# Mutating a minibinder against an MD-2-related lipid-recognition protein

The target was an MD-2-related lipid-recognition domain-containing protein from Periophthalmus magnuspinnatus: SKTCLNCTIIMIRLIKSMQVLGFEWKNCGKPDDPAVLNTLNVAPDPISIPGQLKADASGRTAVELISPLALNMTIEKAVAGFWVKIPCVDDMGSCHYSDACDVLNMLVPPGQDCPEPLHAYGLPCRCPFKAGLYSLPPSDFFIPNLDLPYWLTNGKYRARGMLGQDGAELGCLELGLTIHSG

The starting design was a minibinder of 66 residues: GLSPETVQELFEFFFEFGYEMGYTKEGAANLLREHLENTFDLSPEEVEKIVDQFRAYWEEMARLRQ

Here is the predicted structure of the unmutated complex.
């Protein structure tokens, strides 16, 4: 029989490829954190920019999420097999936001309906967020062409967001994703 | 030590990011230093040798962008 160092290498590559970062997520908070995500699905994997994506999600919070709502973001890009932190530049990247509610107000100014499909499902898109259960049924979103360099919009990314209030942790979410842009 | 391939990929990332985002040579060098210190088990002397090489790389690549 042909001992197949190449077959073994190919099998290891295939196993690693089957375990290669596609879309993944996890709660990264303390067990008693009041805000948790229960489900999150995103397709396609990799995500194309520009392009369509389909997502569904569910989660809950045991406490009202109100201003000020601190957010610590850590965003990393895979470079040469290592995670390299993308520093904060002009409030983009691995930044600390003293009040994420202000960020939401910038994205969806007060007085406007929440963007579809959130509005159609009666889901909130700005603070305050009442304690309770939240569910987004499978929905289509379009991601437009971004004015970012190719090397920044192609590759494997890992992001972690931690919500806090008055020095207390409320929740933590970690995402891993792969982006292709054209 | 780090392979030459790894060093080259790190230099490319920190130059492209730093140059596009308006960092100075020293600003980008500091980002690389922080990454090396946090990611690899390197002595301070090894880290500074690589950072010095990056400064030279930056000067060459920035000139080519002009």
């Amino acid at each position: 029989s042909k001992t197949c160092l190449n077959c073994t290498i190919i099998m290891i590559r295939l196993i690693k490829s089957m375990q290669v970062l596609g879309f993944e997520w996890k709660n990264c908070g303390k067990p008693d954190d009041p805000a948790v995500l229960n489900t999150l699905n995103v397709a396609p994997d990799p995500i194309s920019i520009p392009g369509q994506l389909k997502a569904d999600a569910s989660g809950r919070t045991a406490v009202e999420l109100i201003s000020p709502l601190a957010l610590n973001m850590t965003i990393e890009k895979a470079v040469a097999g290592f995670w390299v932190k993308i520093p904060c530049v002009d409030d983009m990247g691995s930044c600390h936001y003293s009040d994420a509610c202000d960020v939401l107000n910038m994205l969806v100014p007060p007085g406007q309906d929440c963007p579809e499909p959130l509005h159609a499902y009666g889901l909130p898109c700005r603070c305050p967020f009442k304690a309770g259960l939240y569910s987004l049924p499978p929905s289509d979103f379009f991601i437009p062409n971004l004015d970012l360099p190719y090397w920044l919009t192609n590759g494997k990314y890992r992001a972690r967001g931690m919500l806090g209030q008055d020095g207390a942790e409320l929740g933590c979410l970690e995402l891993g994703l792969t982006i292709h842009s054209g | 030590g780090l392979s030459p391939e790894t060093v080259q990929e790190l230099f490319e990332f920190f130059f492209e990011f730093g140059y596009e985002m308006g960092y100075t040579k020293e600003g980008a060098a500091n980002l690389l230093r922080e990454h090396l210190e946090n990611t690899f088990d390197l002595s301070p002397e090894e880290v500074e040798k690589i950072v010095d090489q990056f400064r030279a790389y930056w000067e060459e690549m920035a000139r080519l962008r002009q």

The site was largely hydrophobic, comprising target strand residues K77, V79, F82 and V84 and loop residues A80, I86, P87, V89 and W151. The binder covered it with its first two helices and adjoining loops. All structures and binding effects described here were predicted computationally, and none was measured.

## 1. T6I

With T6I, predicted binding went up. In helix 1 of the binder, threonine and isoleucine both lay against target A80 and F82. Isoleucine keeps the β-branched shape but is larger and lacks the hydroxyl, which probably suited these nonpolar neighbours. The mutant became the working design, the basis for the next comparison.

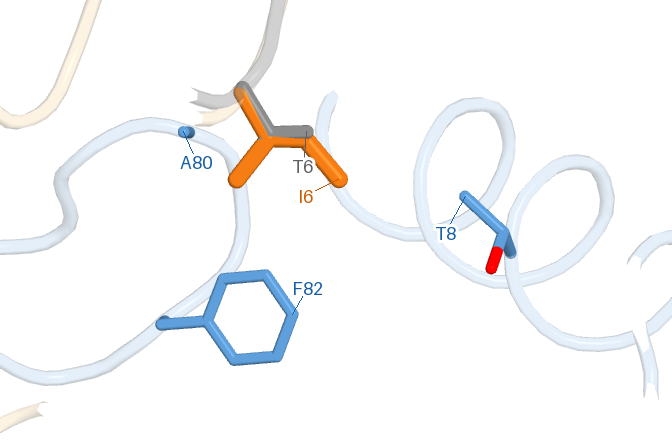
T6I near target T8, A80 and F82 (blue), with the old side chain (gray) overlaid on the pose of the new (orange). Dashes in these pictures mark polar contacts in a single prediction; the text counts only contacts that most of the models share.

## 2. A56E

Under A56E, the computed affinity hardly moved. Neither alanine nor glutamate at this helix 3 position kept contact with the target, so the added charge presumably had little to act on. The mutation was not retained.

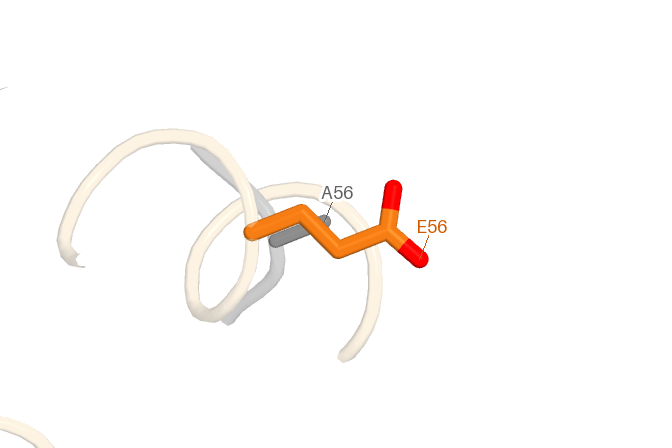
A56E, with no target residue near enough to show.

## 3. L42F

Following L42F, the complex was predicted to be more stable. This binder loop residue had no lasting contact with the target in either form, and binder E9 lost its hydrogen bond to the backbone of target A80. The contacts therefore did not explain the gain, although the larger ring may have helped brace the binder's own fold. L42F joined T6I in the working design.

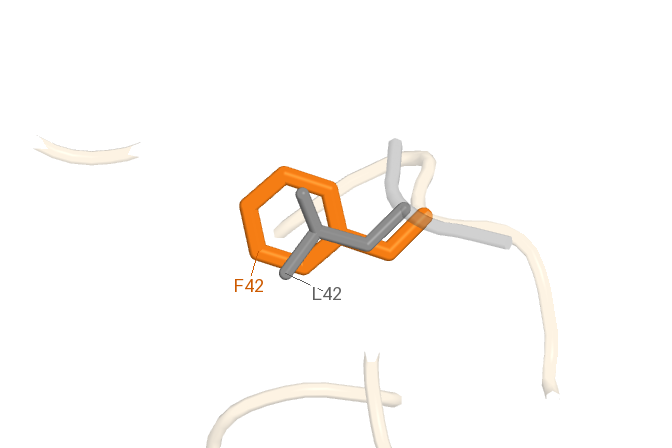
L42F, with no target residue within drawing range.

## 4. L31K

The L31K mutant was modelled as strongly destabilizing for binding. Leucine in helix 2 had rested on target P87. Lysine still reached that proline, and binder E20 gained a contact with target P149. A proline ring offers no partner for a charge, however, so lysine was probably a poor substitute for a compact hydrophobic group. Leucine was kept.

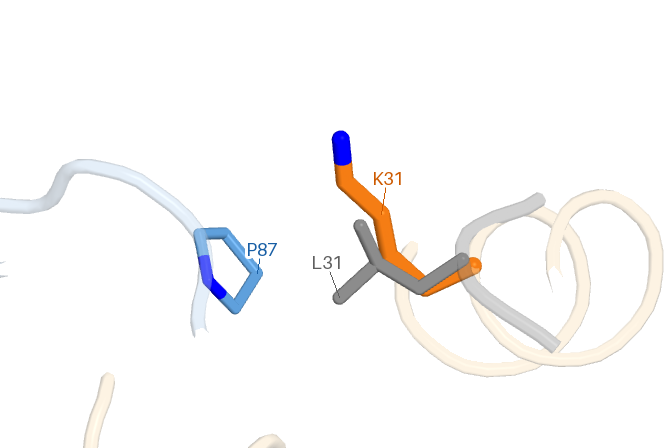
L31K beside target P87.

## 5. L31A

When L31A was made, the binder was predicted to bind far worse. Alanine only grazed target P87, and binder I6 lost contact with target A80. The return of the hydrogen bond from binder E9 to A80 did not compensate, nor did a contact between binder E20 and target P149. Together with L31K, this suggested that position 31 needed both bulk and nonpolar character. The working design was unchanged.

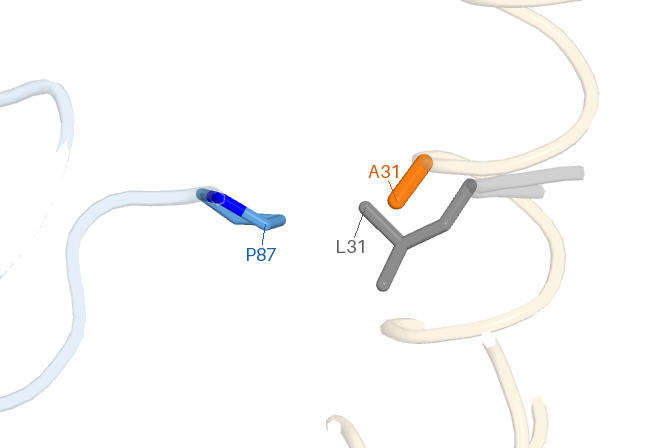
L31A beside target P87.

## 6. Y23M

With Y23M, computed binding fell sharply. The binder's loop tyrosine had leaned on target V89, whereas methionine found no steady partner. The hydrogen bond from binder E9 to target A80 reappeared here too. A flexible chain apparently could not replace the broad, rigid ring, and tyrosine stayed.

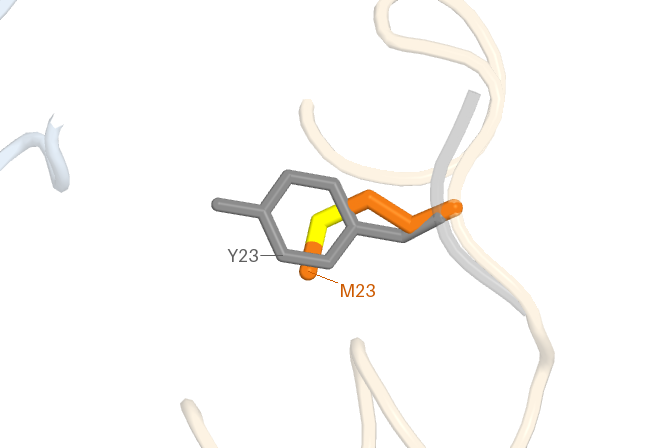
Y23M, with the old binder overlaid on the new pose and no target residue near enough to show.

## 7. F13L

Under F13L, the predicted affinity dropped steeply. Phenylalanine in helix 1 had touched target K77, V79, V84 and W151, bridging strand and loop residues. The mutant could not be placed reliably on the target, so its contacts were unknown. Leucine is also hydrophobic, which suggested that the size or flat face of the ring mattered. F13 was retained.

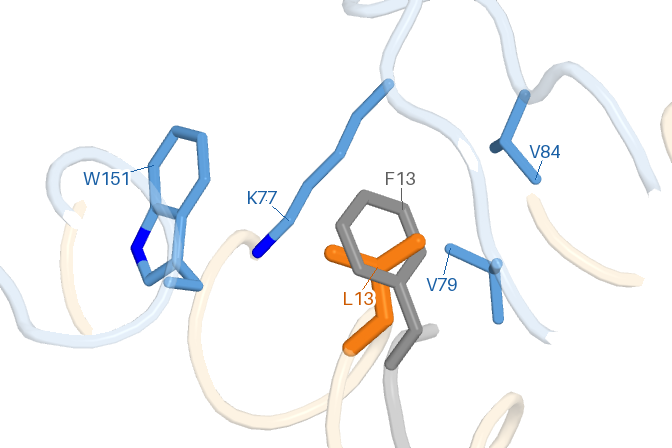
F13L with target K77, V79, V84 and W151.

## 8. L10F

Following L10F, the modelled complex became more stable. Leucine in helix 1 had contacted target V79; phenylalanine preserved that contact and also reached target F82. The gain plausibly came from burying more nonpolar surface against an aromatic neighbour. The working design now carried T6I, L10F and L42F.

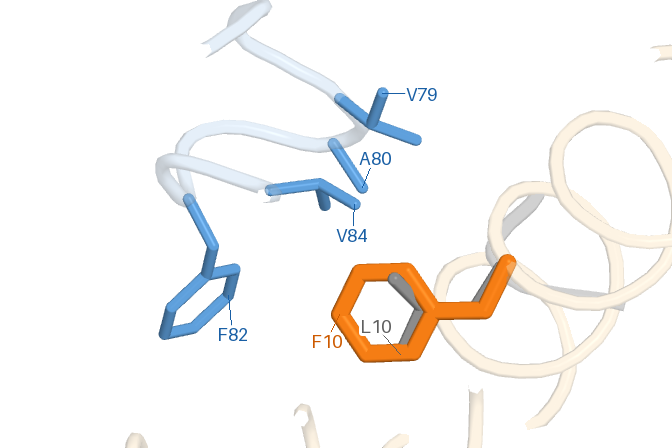
L10F with target V79, A80, F82 and V84.

## 9. F40A

The F40A mutation was computed to be destabilizing for binding. The binder's loop phenylalanine had met target F82, and alanine no longer did so. Binder L2 picked up a contact with F82, but this seemingly did not make up for the missing ring. The mutation was discarded.

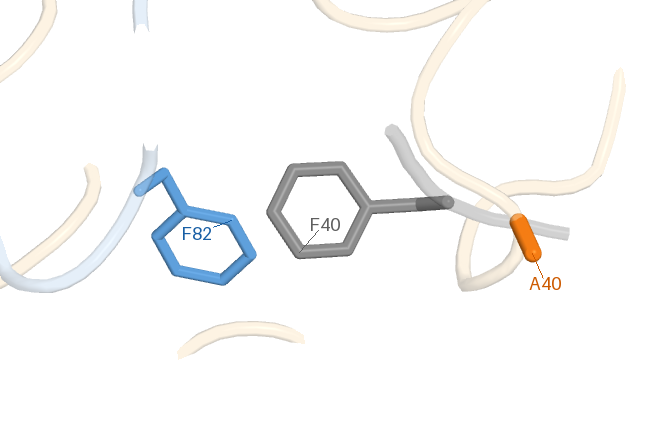
F40A beside target F82.

## 10. E59R

When E59R was made, the binder was predicted to bind about equally well. Neither residue engaged the target from this position in helix 3, which probably explained why even a charge reversal mattered so little. Glutamate remained.

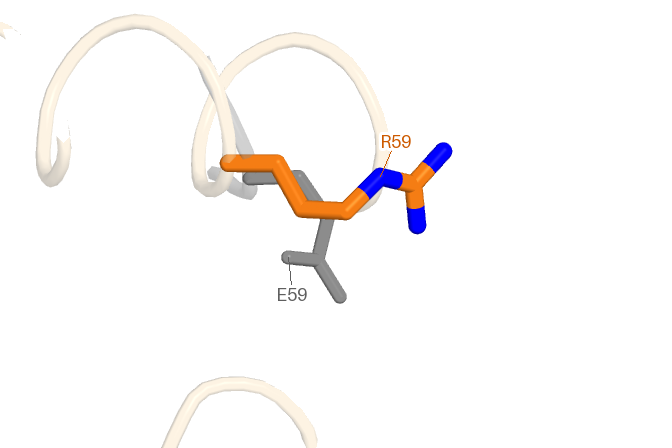
E59R, with no target residue close enough to appear.

## 11. K49Y

With K49Y, predicted binding stayed roughly level. Tyrosine, like lysine before it, made no persistent target contact from helix 3. An aromatic ring appeared to bring no benefit here, and it was not carried forward.

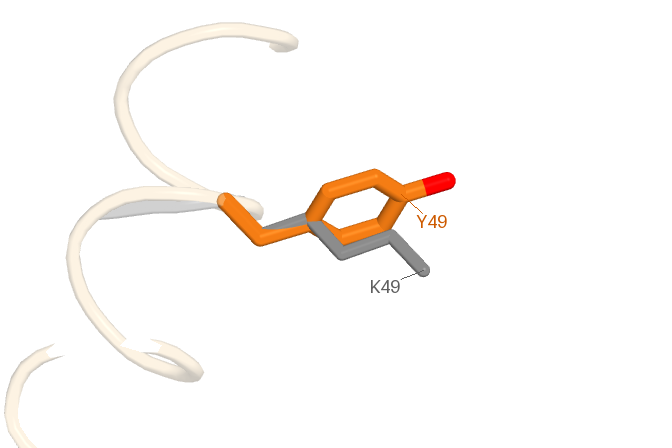
K49Y, with the old binder overlaid on the new pose and no target residue in range.

## 12. L64K

Under L64K, the modelled affinity was essentially unchanged. This position near the end of helix 3 had no steady target partner before or after. The same substitution had been very costly at position 31, suggesting that its effect depended on what the leucine touched. The working design kept L64.

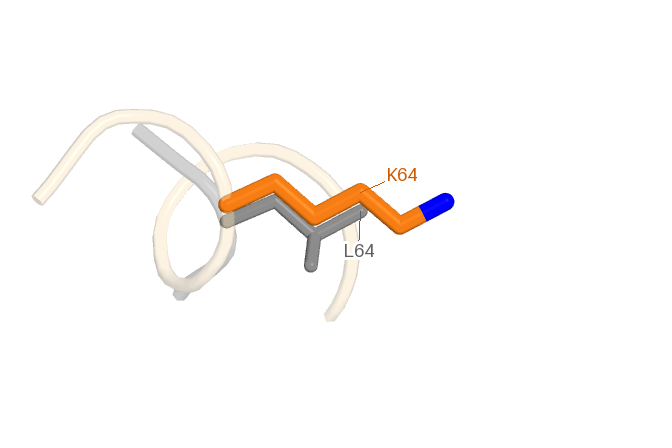
L64K, with no target residue near enough to draw.

## 13. E9I

Following E9I, the complex was predicted to be about as stable as before. Both side chains touched target A80 from helix 1. Binder F17 gained a contact with target L152, while binder I6 and M21 lost theirs with target A80 and V89, respectively. These shifts may have cancelled out, and the mutation was not adopted.

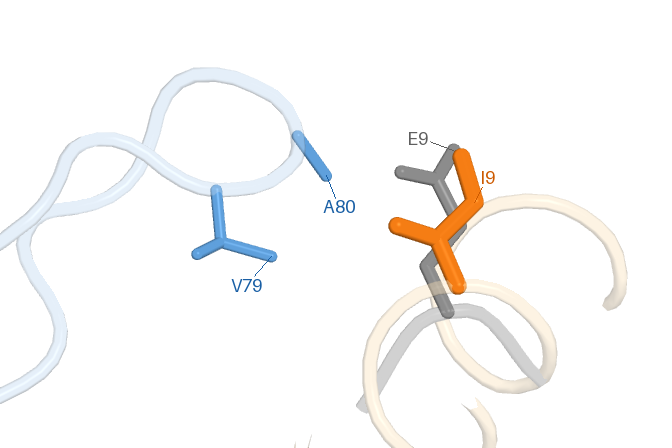
E9I with target V79 and A80.

## 14. F17M

The F17M mutation was computed to be roughly neutral for binding. Phenylalanine in helix 1 had spanned target I86, P87, V89 and W151, of which methionine kept P87 and W151. Meanwhile, binder E16 formed a hydrogen bond to target Y150 and binder Y23 reached target P87, possibly offsetting the losses. F17 stayed in the working design.

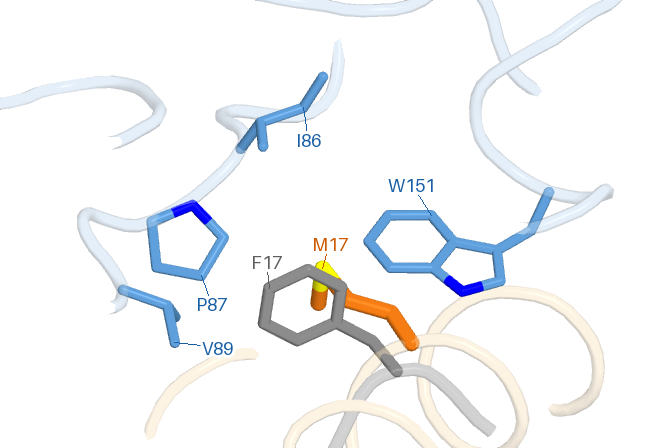
F17M with target I86, P87, V89 and W151.

## 15. H35F

When H35F was made, the binder was expected to bind about as well as before. Histidine in helix 2 had lain against target V84, and phenylalanine touched both V84 and F82. Unlike at position 10, reaching F82 brought no clear gain, a difference the contacts did not explain. Histidine was kept.

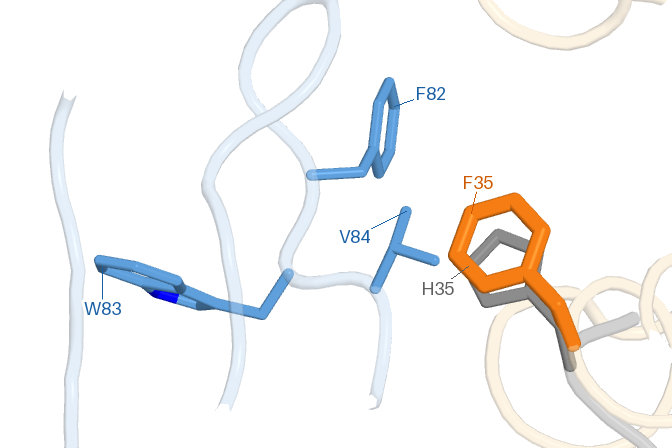
H35F with target F82, W83 and V84.

## The final design and the target's preferences

The best design combined T6I, L10F and L42F and was predicted to bind far better than the starting design, with a confidently modelled interface: GLSPEIVQEFFEFFFEFGYEMGYTKEGAANLLREHLENTFDFSPEEVEKIVDQFRAYWEEMARLRQ

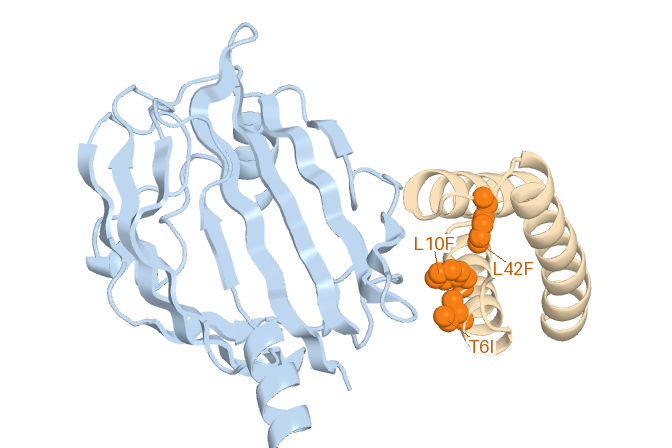
The final complex, with the target pale blue, the binder pale orange and the side chains from T6I, L10F and L42F as orange spheres.

The predictions favored a broad hydrophobic face built around binder helix 1. Against target V79, A80 and F82, they preferred isoleucine at position 6 and phenylalanine at 10 and 40. Across the rest of the site, they favored the ring of binder F13 by target V79 and V84, a bulky nonpolar L31 against target P87, and an aromatic Y23 against target V89. Phenylalanine was also preferred at binder position 42, despite making no steady contact.

Binder positions 9, 17 and 35 each tolerated the hydrophobic replacement tried, and the helix 3 mutations made little difference. The changes to avoid, according to the predictions, were removing the rings at 13, 23 or 40 and placing a charged or very small residue at 31.